# Side-chain substitutions in a nanobody against an ABM domain protein

The target is an ABM domain-containing protein from Chloroflexota: MICYTTTFLAVPGFEKEVMTILREHVKQSKKEQGLIASQAYRSETEPRRFFVYHVFTDSADNDVRRATKFYGEYILASLHGMFDTESLLMDRYQPITEVDSRHLKTTGA

The starting nanobody, numbered sequentially along its chain, is: QVQLQESGGGLVQAGGSLRLSCAASGSISPNALMTWYRQAPGKQREWVATMVKGTEFFYASSVEGRFTLSRDNAKNTVYLQMNSLKPEDTAVYYCNLNQRTLSYWGQGTQVTVSS

Predicted structure:
Amino acid sequence: MICYTTTFLAVPGFEKEVMTILREHVKQSKKEQGLIASQAYRSETEPRRFFVYHVFTDSADNDVRRATKFYGEYILASLHGMFDTESLLMDRYQPITEVDSRHLKTTGA
Amino acid sequence: QVQLQESGGGLVQAGGSLRLSCAASGSISPNALMTWYRQAPGKQREWVATMVKGTEFFYASSVEGRFTLSRDNAKNTVYLQMNSLKPEDTAVYYCNLNQRTLSYWGQGTQVTVSS
Repeated sequence: MICYTTTFLAVPGFEKEVMTILREHVKQSKKEQGLIASQAYRSETEPRRFFVYHVFTDSADNDVRRATKFYGEYILASLHGMFDTESLLMDRYQPITEVDSRHLKTTGA
Repeated sequence: QVQLQESGGGLVQAGGSLRLSCAASGSISPNALMTWYRQAPGKQREWVATMVKGTEFFYASSVEGRFTLSRDNAKNTVYLQMNSLKPEDTAVYYCNLNQRTLSYWGQGTQVTVSS
């Protein structure tokens, strides 16, 4: 199981557009094979900062490649020109606790 | 101010290869995003590939496994190696640089793949 994370600052005035795109991204990600969870968040203390994560079923090369395409298409291409590239951080995490799939189906709201 | 110039387009038979170059003039941030887009006549511009920080590469599903990004650090140039070309790859290819909150575009290079 592997978690991919992305954080960035939206260009001032594009916060609503970013939220709309990220909502649609998370909705469409439910169709992705091997995806366990995806959520998007806006920082309460830095209103231009956003955080997105995706959890996939395994860390095999196929899931890494799938997640890489997913980030490229939905984060980098869809948000083109809407975030400060100096603020972009992308990372990969191994879960240290169990991911509760029942919880993931109820926390998407 | 950054200026981008694409080169390396042309006419090629299906199954052939081309290498596109995007040369940048001016100061480029290490955190800039270098992106290739393409646009066929009558169609919307399509994302092809992005290089992040010169070290991470992202590809559209339609080109993955056939196209490869690379960078020449000394020449301030990004390359798109296009192998196993198909007629549906026919388009004008545009290089884009996103640097901080600014976006810069080249004028494009034509790629034509004949069957």

All structures and binding outcomes described here are computed, not measured.

## T50N and S103D

With T50N in CDR2 and S103D in CDR3, the variant ranks far lower than the starting nanobody. Originally, T50 rests against target L76, and S103 only grazes target H80. The variant cannot be placed reliably on the target, so its contacts are unknown. The starting design remains the running best.

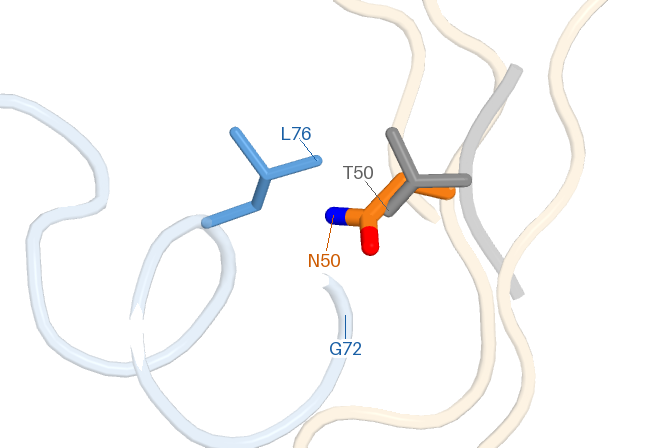
T50N beside target G72 and L76, with the old side chain gray, the new one orange and target residues blue. Only one of the repeated predictions is pictured each time, with dashes for its possible hydrogen bonds; the text counts only contacts that most of the models share.

## L33Y and E56P

Combining L33Y in CDR1 with E56P in CDR2 gives a variant that ranks far lower and is set aside. Binder L33 lies against target T85, while E56 brushes target M90. Tyrosine may crowd the interface, or proline may distort its loop, but no dependable binding geometry emerges to distinguish these explanations.

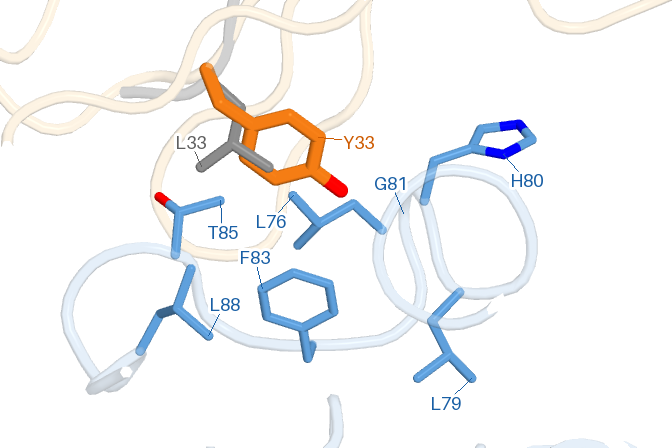
L33Y with target L76, L79, H80, G81, F83, T85 and L88.

## T50N and V52I

The CDR2 pair T50N and V52I ranks higher and becomes the running best. Binder N50 keeps the contact with target L76 and adds a hydrogen bond to the backbone of G72 in the same helix. Where V52 only skims target L76 and L88, the larger I52 fits against both and reaches M90.

Elsewhere, binder L33 shifts from target T85 to L76, F58 trades target M90 for A67, and N98 loses its hydrogen bond to target H80. The new backbone bond and fuller hydrophobic packing could each explain the gain.

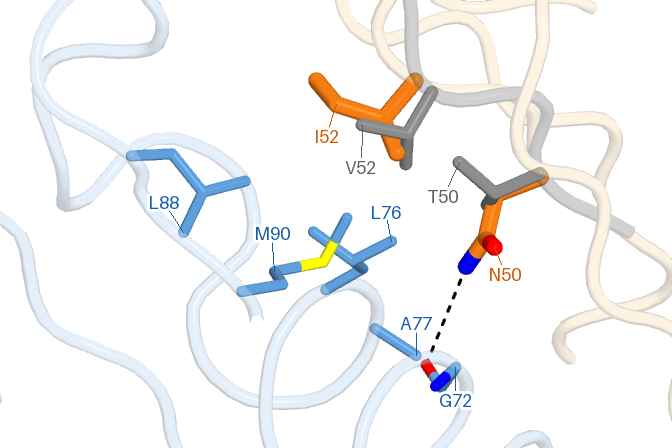
V52I and T50N with target G72, L76, A77, L88 and M90.

## L33S and S103R

Substituting L33S and S103R yields a variant that ranks far lower and is dropped. Binder L33 now nestles against target L76 and F83, whereas S103 has no persistent partner. The new complex is too uncertain to interpret, although a small, polar serine would plausibly leave that hydrophobic patch poorly covered.

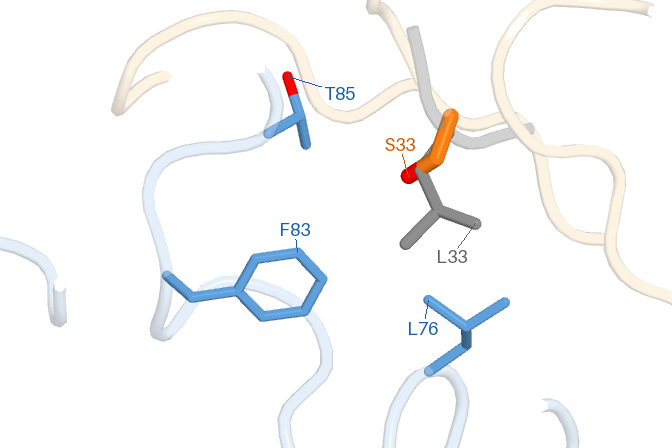
L33S overlaid on the earlier design's pose, with target L76, F83 and T85.

## N50T and S103Q

The reversion N50T, paired with S103Q, ranks lower, so N50 and S103 stay. Threonine still touches target L76 but lacks the hydrogen bond to the G72 backbone. Binder Q103 gains a hydrogen bond to target H80.

Among other shifts, binder L33 moves from target L76 to T85, and both I52 and K53 lose their hold on target L88. This suggests that N50 helps seat CDR2, though the glutamine may also contribute to the decline.

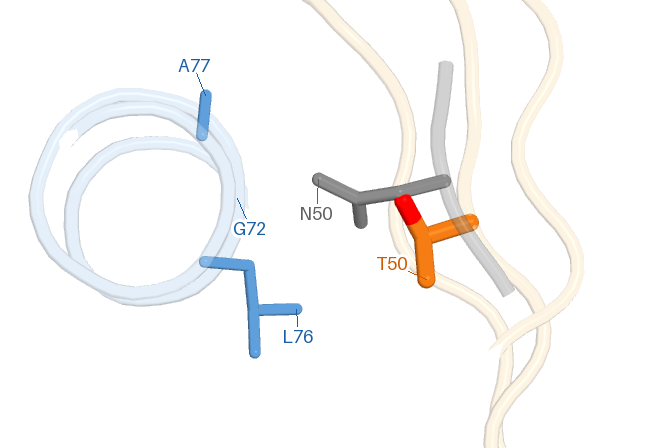
N50T with target G72, L76 and A77.

## F58D and S103L

A variant carrying F58D in CDR2 and S103L ranks far lower and is not kept. Binder F58 spreads across target A67, T68, Y71, G72 and L76, while S103 makes no lasting contact. No reliable complex is predicted. Replacing a broad aromatic ring with a short, charged group on this helical face is the likelier cause.

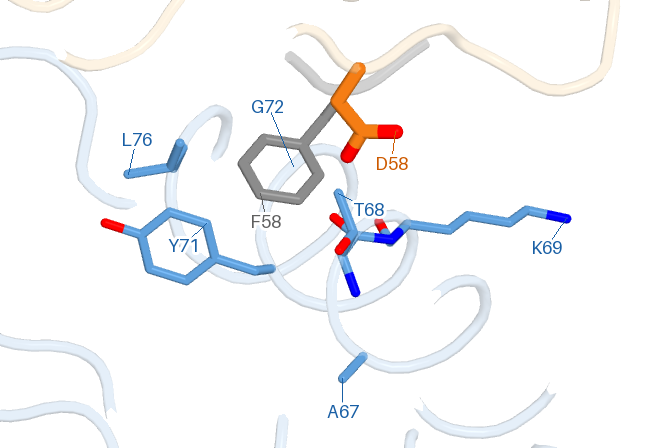
F58D with target A67, T68, K69, Y71, G72 and L76.

## N31V and E56I

With N31V in CDR1 and E56I in CDR2, the variant ranks higher and takes over as the running best. Binder N31 hydrogen-bonds to target E86. Valine gives up that bond but lies against T85 and E86, and its backbone hydrogen-bonds to T85. Binder S29 also loses its bond to target E86, which now forms a salt bridge with binder R100.

At position 56, both glutamate and isoleucine touch target M90, but the nonpolar isoleucine is a more natural partner for methionine. Either substitution could account for the gain.

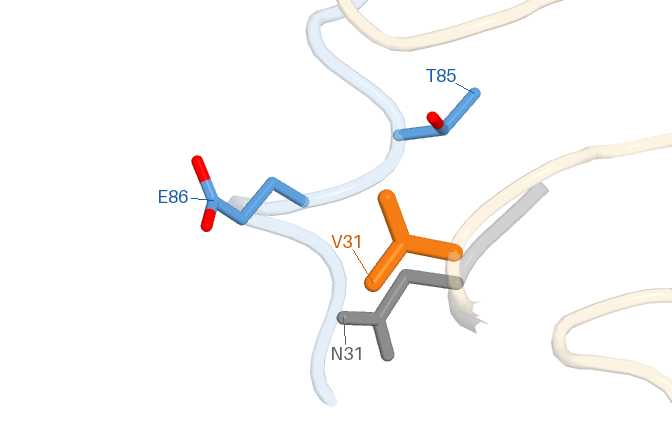
N31V with target T85 and E86.

## N98A and S103D

The CDR3 substitutions N98A and S103D together rank far lower and are discarded. Binder N98 hydrogen-bonds to the backbone of target G81, a residue that S103 only brushes. The variant's placement is unresolved. An alanine side chain cannot make that bond, and aspartate may be unwelcome beside backbone carbonyls.

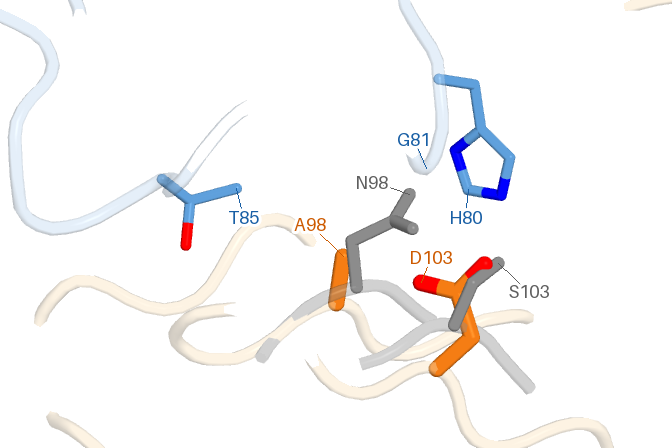
N98A and S103D with target H80, G81 and T85.

## M34I and S103D

Pairing M34I in CDR1 with S103D also ranks far lower, leaving the running best unchanged. Neither methionine nor isoleucine at 34 consistently touches the target. Binder D103 settles against target H80, while binder Y37 loses its packing with H80 and R100 its packing with target D84. Aspartate may disturb this region, and it has now appeared in several poorly ranked variants, though never alone.

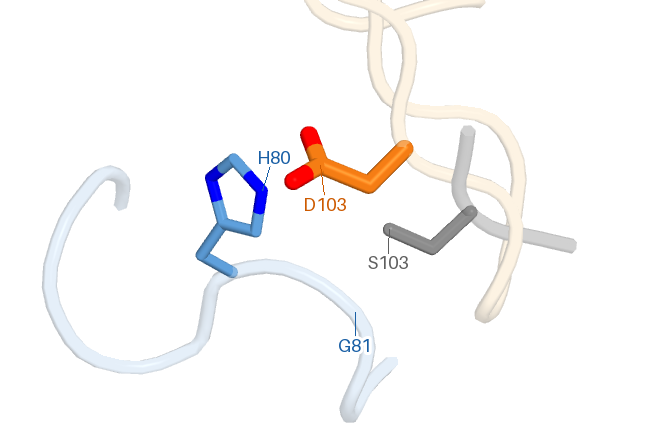
S103D with target H80 and G81.

## K53L and N96H

Introducing K53L in CDR2 and N96H in CDR3 produces a variant that ranks far lower and is abandoned. Binder K53 hydrogen-bonds to the backbone of target L88, and N96 lies at the fringe of target H80. Leucine has no side-chain donor, and histidine adds bulk. Without a trustworthy model of the complex, either remains a possible cause.

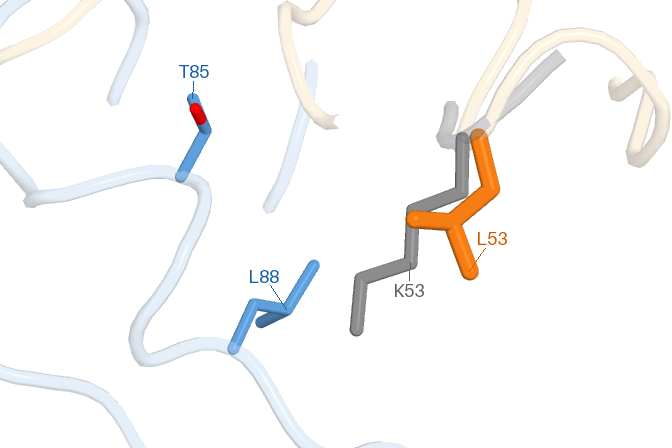
K53L overlaid on the earlier design's pose, with target T85 and L88.

## V31N and T55D

Restoring asparagine through V31N, alongside T55D in CDR2, ranks about the same, and the running best is retained. Binder N31 and S29 regain their hydrogen bonds to target E86, replacing V31's contacts with target T85 and R100's salt bridge to E86. Position 55 stays clear of the target with either residue. Target E86 seems comparably satisfied by either arrangement.

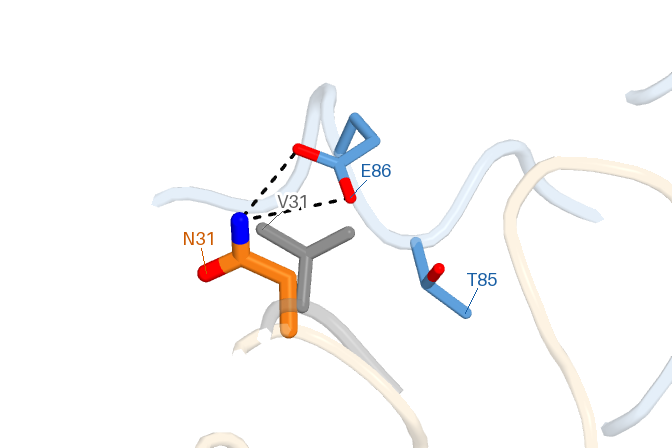
V31N with target T85 and E86.

## L33W and N50G

The combination of L33W and N50G ranks far lower and is not adopted. It replaces both the binder leucine that covers target L76 and F83 and the asparagine that bonds to the target G72 backbone. No credible arrangement is predicted. Tryptophan may be too large for its space, while glycine removes a side chain that also touches target L76.

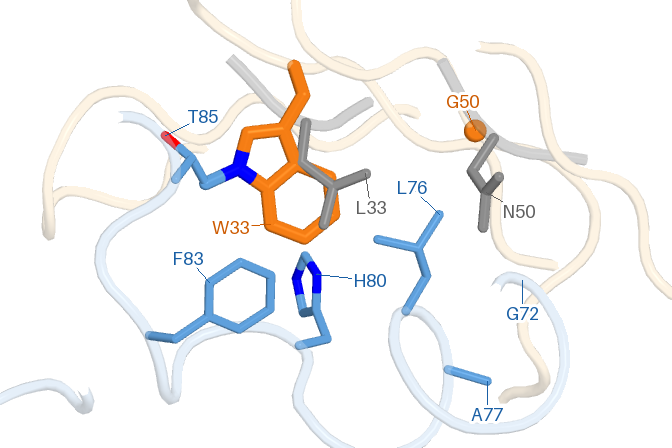
L33W and N50G with target G72, L76, A77, H80, F83 and T85.

## Y59F and R100D

With Y59F in CDR2 and R100D in CDR3, the variant ranks far lower and is rejected. Binder Y59 only grazes target T68, but R100 forms salt bridges with target D84 and E86, and its backbone hydrogen-bonds to T85. Although the new contacts cannot be established, repulsion between aspartate and those acidic residues is a reasonable explanation.

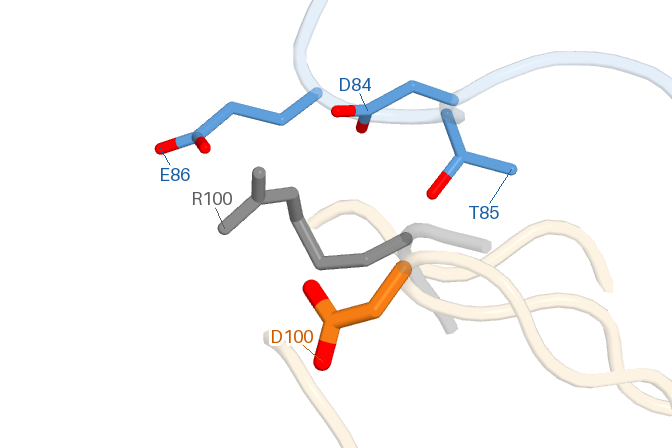
R100D overlaid on the earlier design's pose, with target D84, T85 and E86.

## V31N and R100K

V31N combined with R100K ranks level with the running best, which stays in place. Binder N31 and S29 again hydrogen-bond to target E86. Binder K100 preserves the backbone bonds to target T85 and the packing against E86, but makes neither of arginine's salt bridges. Those bridges therefore appear dispensable, at least when N31 is present.

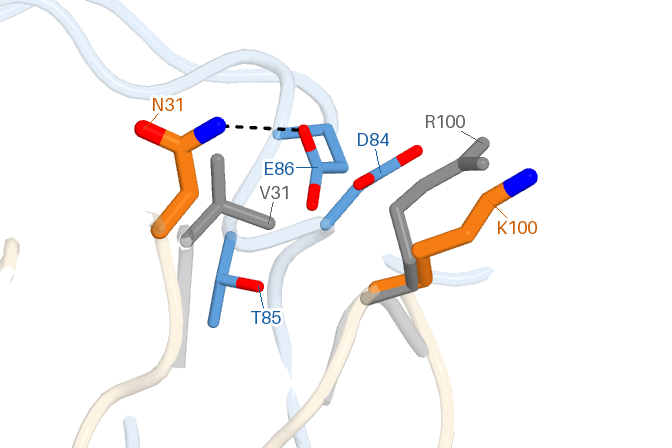
R100K and V31N with target D84, T85 and E86.

## L33Q and R100S

The variant with L33Q and R100S ranks far lower and goes no further. Its position on the target is uncertain. Glutamine puts a polar amide where binder L33 meets target L76 and F83, while serine lacks the reach and positive charge that R100 offers target D84 and E86. Both losses could matter.

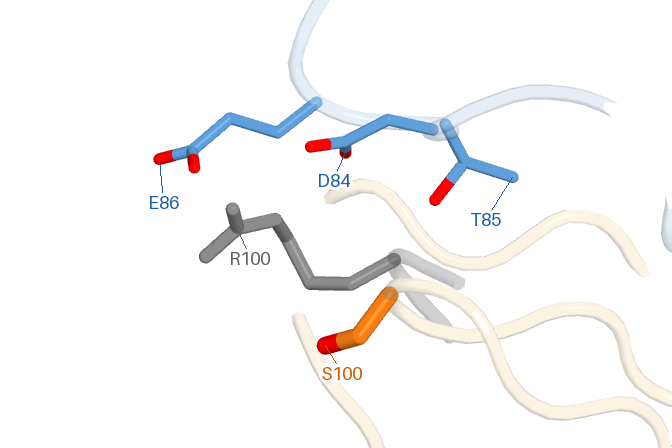
R100S overlaid on the earlier design's pose, with target D84, T85 and E86.

## A32V and N98F

Making A32V in CDR1 together with N98F gives a variant that ranks far lower and is left behind. Binder A32 has only marginal contact with target T85, while N98 bonds to the target G81 backbone. The prediction settles on no reliable complex. Phenylalanine cannot supply that hydrogen bond, and valine may alter the shape of CDR1.

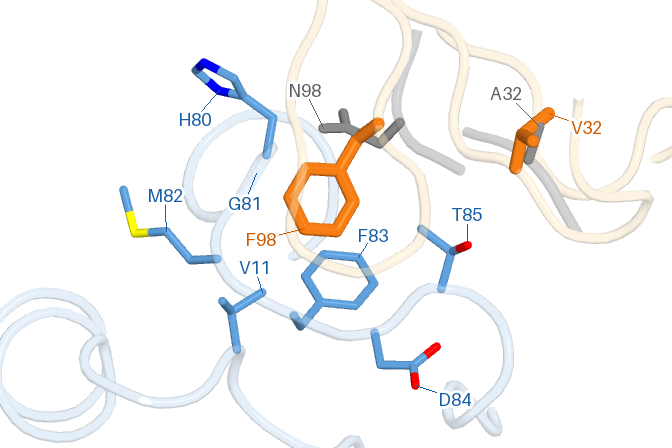
N98F and A32V overlaid on the earlier design's pose, with target V11, H80, G81, M82, F83, D84 and T85.

## F58Y and N98H

With F58Y and N98H, the variant ranks about the same and does not replace the running best. Binder Y58 covers the same helical residues as phenylalanine. Binder H98 keeps the bond to the target G81 backbone, adds one to the F83 backbone, and lies against H80, G81, F83 and T85. The contacts do not explain why this brings no gain, but they suggest that position 98 tolerates a ring able to hydrogen-bond.

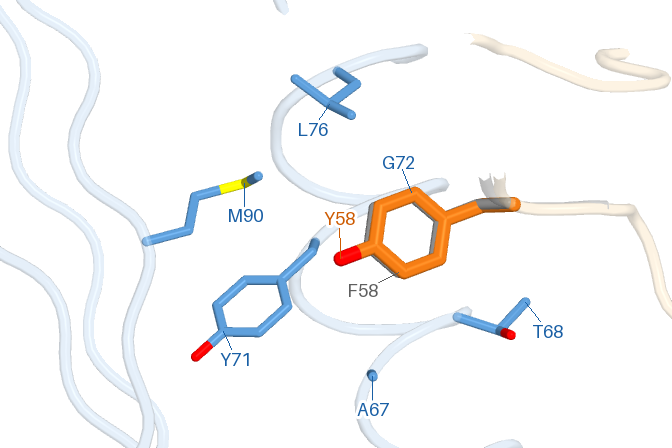
F58Y with target A67, T68, Y71, G72, L76 and M90.

## The resulting design

The overall best carries N31V, T50N, V52I and E56I. It ranks far higher than the starting nanobody, and its interface is predicted with moderate confidence.

Its sequence is: QVQLQESGGGLVQAGGSLRLSCAASGSISPVALMTWYRQAPGKQREWVANMIKGTIFFYASSVEGRFTLSRDNAKNTVYLQMNSLKPEDTAVYYCNLNQRTLSYWGQGTQVTVSS

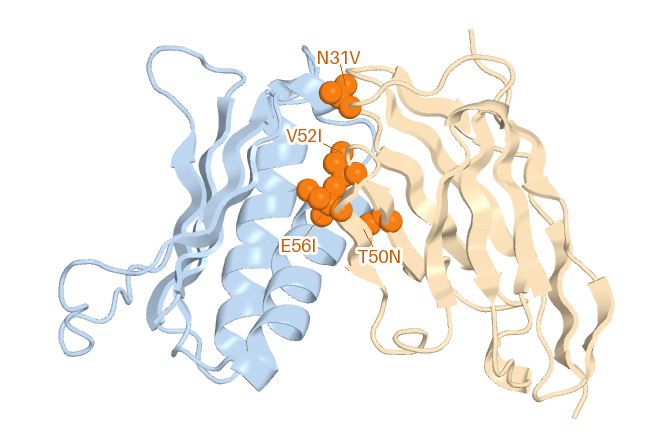
The whole final complex, with the target pale blue, the binder pale orange and side chains that differ from the start as orange spheres.

## What this target wants from a binder

The predictions favor hydrophobic cover for target L76, F83, L88 and M90, supplied by leucine at binder position 33 and isoleucines at 52 and 56. Phenylalanine or tyrosine at 58 suits the helix running from target A67 to L76. Binder framework residues, left unvaried, add support: W47 meets that helix, and Y37 and W105 contact target H80.

They also favor side chains that hydrogen-bond to the target's backbone: asparagine at binder position 50 for G72, lysine at 53 for L88, and asparagine or histidine at 98 for G81. Near acidic target D84 and E86, a long, basic residue suits binder position 100, and either valine or asparagine serves at 31.

The predictions disfavor polar or bulky aromatic residues at binder position 33, aspartate at 58 or 100, and side chains unable to hydrogen-bond at 53 or 98. Every variant replacing binder S103 also ranks lower. Because all substitutions come in pairs, these preferences for individual positions remain inferences.